The nanobody covered a surface on a ribonuclease inhibitor-like protein from Percomorphaceae where a helix bearing glutamates runs into a loop and a short strand. The patch combined negative charge, leucine side chains and accessible backbone.

Target sequence: MEMKDLSVHQEIQEFLKSKNKSKKKLSEIHCSALAYTLQMSEEVLDQLDLDQYNTSREGKRRLIPAVRNCRKFRIPEPCGLSETHYEIVASALKSNPFHLTELDLRNNDIQYSSMEVLCSGLESPNCRLQTLRSEH

Starting nanobody sequence: QVQLQESGGGLVQPGGSLRLSCAASGSDSIFNVTGWYRQTPGNQRELVATISSRGRITYADSLKGRFTISRENAENTVYLQMNSLKPEDTAIYYCKYRSLDYSFTISDYWGQGTQVTVSS

The predicted pose of the binder on its target:
Amino acid sequence: MEMKDLSVHQEIQEFLKSKNKSKKKLSEIHCSALAYTLQMSEEVLDQLDLDQYNTSREGKRRLIPAVRNCRKFRIPEPCGLSETHYEIVASALKSNPFHLTELDLRNNDIQYSSMEVLCSGLESPNCRLQTLRSEH
Amino acid sequence: QVQLQESGGGLVQPGGSLRLSCAASGSDSIFNVTGWYRQTPGNQRELVATISSRGRITYADSLKGRFTISRENAENTVYLQMNSLKPEDTAIYYCKYRSLDYSFTISDYWGQGTQVTVSS
């Protein structure tokens, strides 16, 4: 049995301890593991800015579920978001407890069906989002 | 700026009915959500019901069946029909209006509140 799963977990723990997260390149699998770890953290992240992670566009998309456990979430560059990614964001907007105060989706085209999904989250009485930034 | 006009509160006997209204003007929005919250002295405001311009409705679980929220889109007015009122429903009822405008700005507005008193 290979040690790869233990190695990925250990590498994520070492990554979280690092002072400059943009230096270390993350594989897409590591991004998935990191997103899981961030979601399960007892501490709410102050900010998750996907541009600060050295990874592919797919790697950045795999970090999106961590939006649930942060106060500010930013995707400042196009990441090719699908409706499924907007469903994840909308689910976080409906969550209780609610943490998110700022959501920045600038430079990401939002198709009509995806806007409808996002609006379903924004309509939630649990949603206390203060700032939404989106592409024009 | 959005202006909220609340009306319909007052004094009623147990078992009676009241209809609250909240009219929003001055808004041009992608969508909006109007809700009613109520507050008794010493307590936080609690959700009663919400309705969105897209038709999504939410009720507080304990109030479902006695209260009905509805919307007249042409006048941007939301109504809360409160039936079978109990002394426990005595509170100040606040309209809350949330909008997302075409500049993607989220704005929250609260009404001044209207007193509902259900006397025993």

Residues were numbered sequentially along each chain, without an antibody numbering scheme. All structures and binding effects described here were computed, and would have to be confirmed by experiment.

In the starting model, the binder's CDR1 and CDR2 met the target helix around E116, C119, L122 and E123. Binder residues L47 and T58 rested against the target's P125, while CDR3 followed the loop and strand from C127 to S134. Each trial made a mutation in the working design, the highest-ranked sequence up to that point, and was compared with it.

The first trial, I106G in CDR3, ranked worse than the starting design. The isoleucine had lain against the target's L129, Q130 and L132, and with glycine the complex could not be modelled reliably. Losing the side chain probably removed hydrophobic contact and left the loop more flexible. The starting sequence remained the working design.

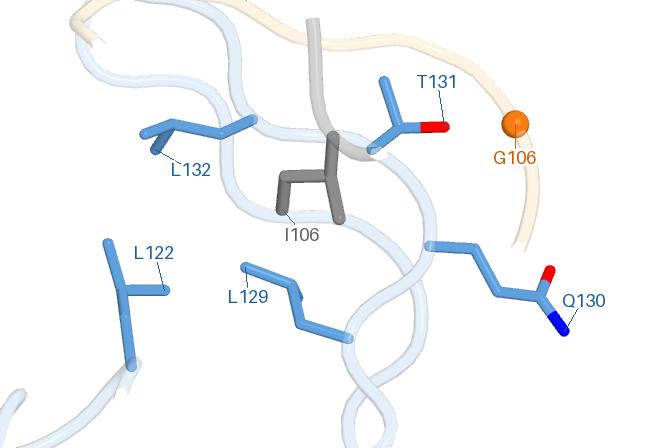
I106G near target L129, Q130 and L132, with the variant laid onto the earlier design's pose; in the close-ups the old side chain is gray, the new one orange and the target's residues blue. Throughout, dashed lines are the polar contacts of just the one model drawn; the text goes by what most predictions agree on, which may be fewer bonds.

R56S, in CDR2, was expected to enhance affinity. The arginine had formed a salt bridge with the target's E123, which the serine only grazed, and elsewhere the binder's F104 gained contact with the target's M115. Since binder residues S52 and R54 already engaged E123, a further long, charged side chain may have crowded the site for little return. R56S was carried into the working design.

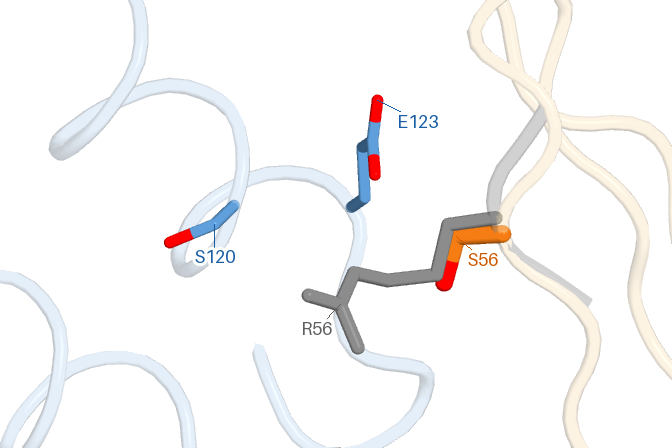
R56S beside target S120 and E123.

With R98K in CDR3, the design ranked lower. Arginine had hydrogen-bonded to the target backbone at C127 and L129 and had also rested against C127. Lysine bonded to the backbone of L122 and C127 instead, giving up the link to L129. The charge was unchanged, which suggested that the broad guanidinium group of arginine spanned this loop better than a single amino group could. R98 was retained.

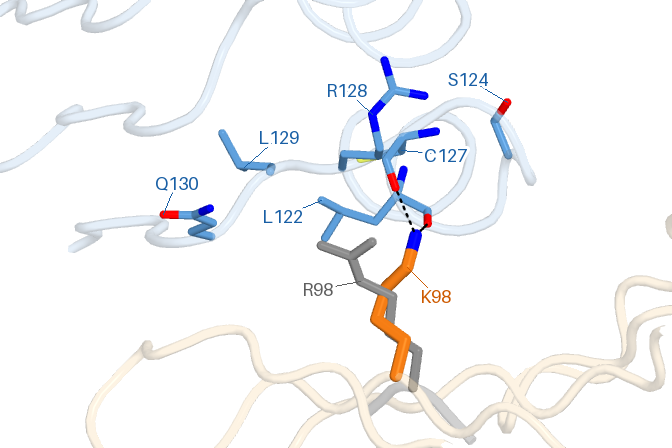
R98K with target L122, C127, L129 and neighbouring residues.

The CDR3 mutation L100A was expected to hurt binding severely. Leucine had made a nonpolar contact with L132 on the target strand, and the alanine variant yielded no dependable model of the complex. A methyl group was presumably too short to reach L132 and shield it from water, and the mutation was dropped.

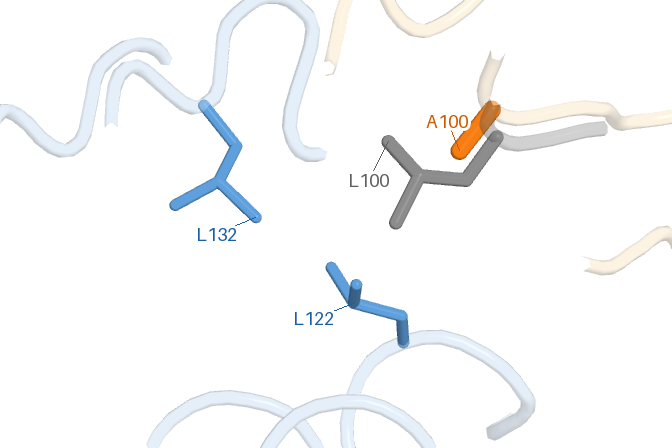
L100A near target L122 and L132.

I106V ranked worse than the working design. In that design the isoleucine contacted the target's L129, whereas valine lay against L122, and the binder's R54 also lost its contact with the target's C119. Although valine is just one carbon smaller, it appeared to alter how the binder sat on the target. Together with the glycine result, this suggested that the full length of isoleucine was useful, and I106 stayed.

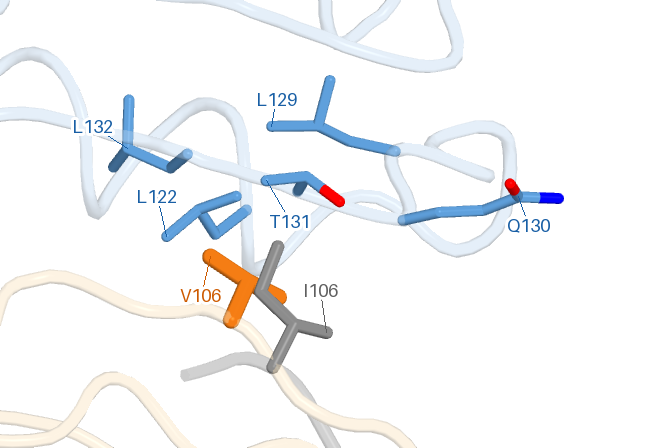
I106V among target L122, L129, Q130, T131 and L132.

In CDR1, F31H was expected to reduce affinity sharply. Phenylalanine had sat on the target helix against C119, L122 and E123, but no convincing binding arrangement emerged with histidine. The smaller, more polar ring was probably a poor partner for the nonpolar side chains of C119 and L122. The working design kept F31.

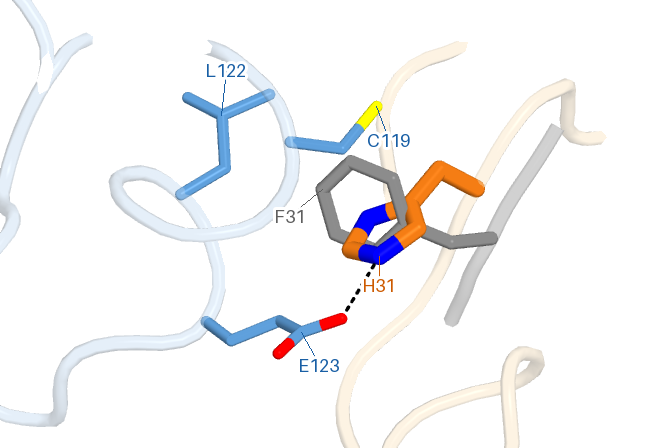
F31H at target C119, L122 and E123.

R54K, a mutation in CDR2, ranked far lower. The arginine had made salt bridges to the target's E116 and E123, hydrogen-bonded to the backbone of E116 and lain against C119. The lysine variant could not be placed on the target with any confidence. Positive charge alone was apparently insufficient, perhaps because lysine lacks the reach and spread of hydrogen-bond donors needed to join glutamates two helical turns apart. The mutation was discarded.

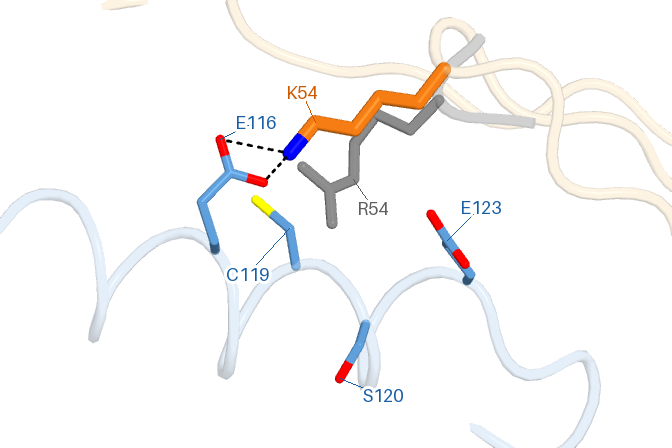
R54K with target E116, C119, S120 and E123.

For R54M, the expected effect was a large loss of affinity. Methionine could in principle have covered the target's C119, but it could form none of arginine's polar bonds to E116 and E123, and the predicted pose was again unreliable. Neither charge nor a long nonpolar chain had substituted for arginine, implying that the site needed its particular geometry as well as its charge. R54 was kept.

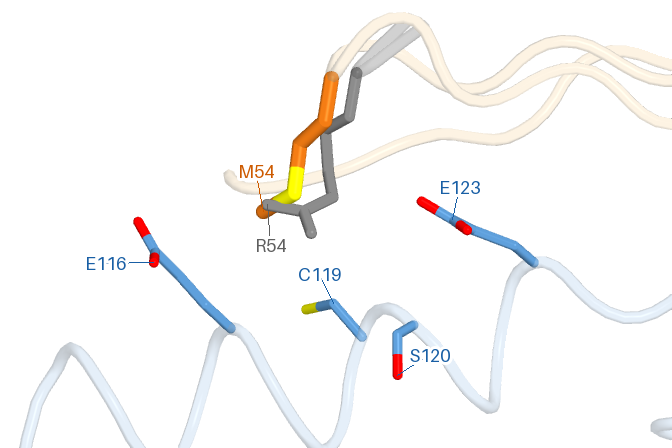
R54M alongside target E116, C119, S120 and E123.

S56F was expected to hurt binding. Where the binder's serine had scarcely reached the target's E123, phenylalanine pressed against it. An aromatic ring offers a carboxylate no conventional hydrogen bond and may have hindered its access to water. As with the original arginine, more contact at this position came with a lower rank, so serine remained.

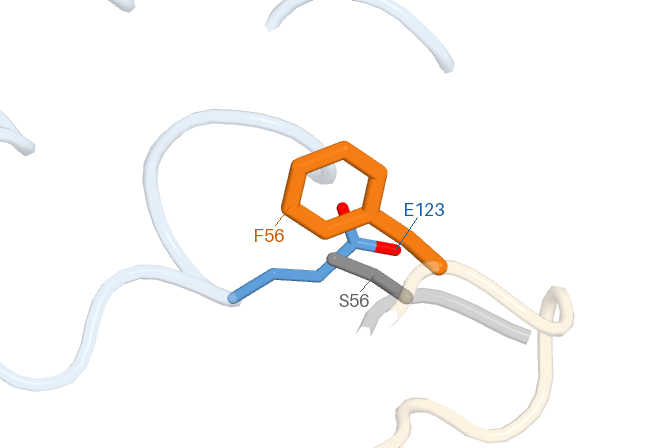
S56F next to target E123.

The trial of F31W gave a design that ranked much worse. Phenylalanine's contacts with the target's C119, L122 and E123 gave way to a complex too uncertain to interpret. Tryptophan is aromatic and largely hydrophobic, so its greater bulk was the likelier problem, with a rigid double ring that may not have fitted against the helix. It was not adopted.

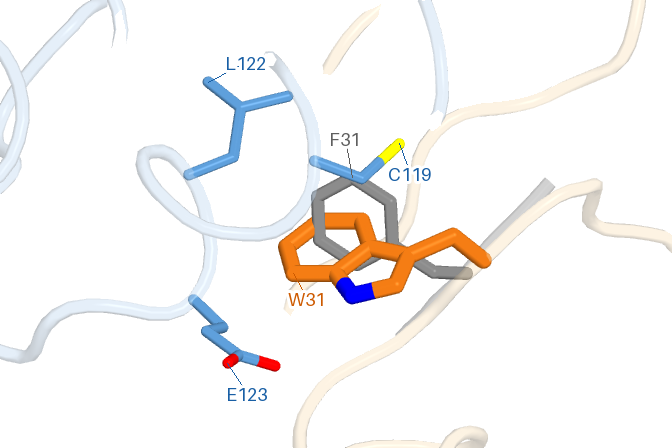
F31W at target C119, L122 and E123.

F31N was expected to reduce affinity by a wide margin. Asparagine still met the target's C119 and E123, but the contact that phenylalanine had made with L122 was gone. This pointed to coverage of L122 as an important role of the position, one that a short polar amide was ill suited to fill. The working design was unchanged.

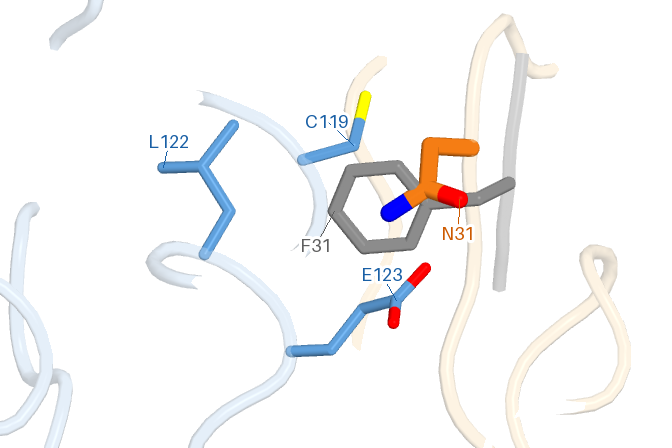
F31N facing target C119, L122 and E123.

S56G ranked below the working design. Serine and glycine both made only glancing contact with the target's E123, so the contacts did not explain the difference. Added flexibility in CDR2 was one possible cause. Serine, which had now outranked both larger and smaller residues, was retained.

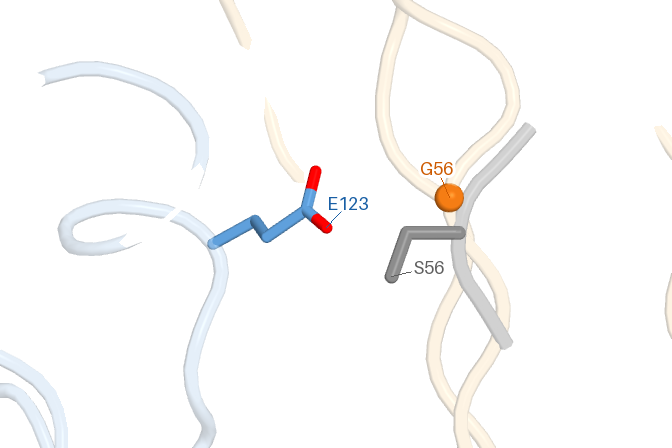
S56G near target E123.

Affinity was expected to fall with L100V. The binder's leucine had rested on the target's L132, whereas valine lost that contact and merely brushed L122. Valine preserved the hydrophobic character but, like alanine, seemed too short to reach the strand. L100 stayed in the working design.

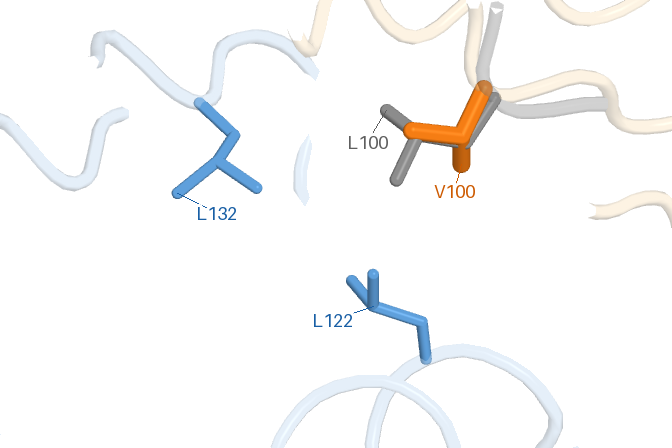
L100V with target L122 and L132.

F31E ranked far worse. No trustworthy pose was obtained once glutamate replaced the ring that had covered the target's C119, L122 and E123. A carboxylate here would probably have been costly to bury against L122 and repelled by E123. The mutation was set aside.

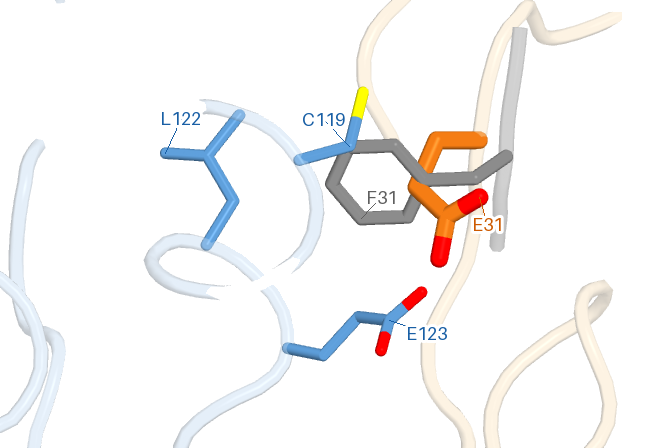
F31E near target C119, L122 and E123.

F31M was expected to help binding. Methionine contacted the target's C119, L122 and E123, just as phenylalanine had, so the contacts alone did not account for the gain. Its flexible, nonpolar chain may have followed the helix surface more closely than a rigid ring. That reading also fitted the lower ranks of the polar residues and of bulky tryptophan. F31M joined R56S in the working design.

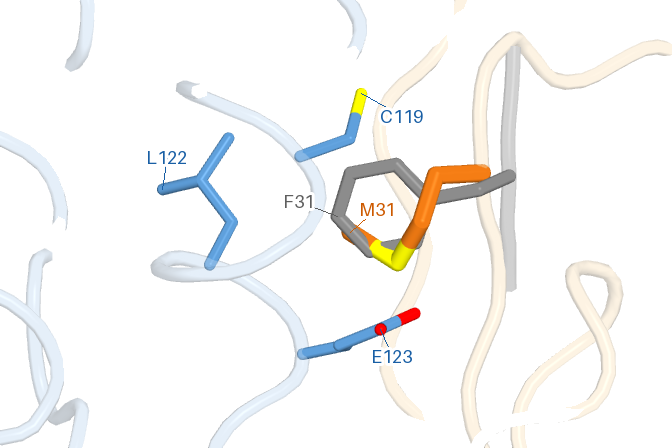
F31M at target C119, L122 and E123.

The best design overall was therefore F31M+R56S. It ranked far higher than the starting nanobody, although its interface was predicted with only moderate confidence.

Final nanobody sequence: QVQLQESGGGLVQPGGSLRLSCAASGSDSIMNVTGWYRQTPGNQRELVATISSRGSITYADSLKGRFTISRENAENTVYLQMNSLKPEDTAIYYCKYRSLDYSFTISDYWGQGTQVTVSS

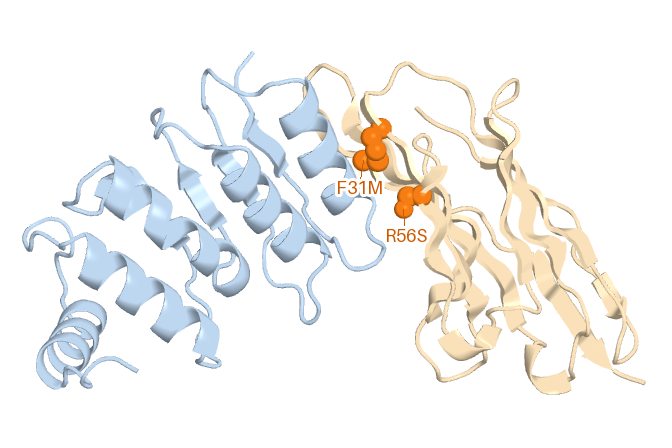
The whole final complex, with the target in pale blue, the binder in pale orange and the side chains that differ from the start as orange spheres.

Taken together, the predictions favored a binder that paired specific polar bonds with closely fitted nonpolar side chains. On the target helix, they favored arginine at binder position 54 to bridge E116 and E123, and a medium-sized hydrophobic residue at position 31, preferably methionine, to cover C119 and L122. Position 56, at the edge of E123, did best with a small serine. Along the target loop and strand, the preferred binder residues were R98 for bonding to the backbone of C127 and L129, L100 for reaching L132, and I106 for covering L129 and L132. Binder residues V33, L47, S52, T58 and F104 also made contact but were never varied, so their requirements remained unknown.

The predictions argued against replacing R54 or R98 with lysine, making position 54 nonpolar, or shortening the side chains at 100 and 106. They also disfavored polar, acidic or oversized residues at 31, and either bulk or glycine at 56.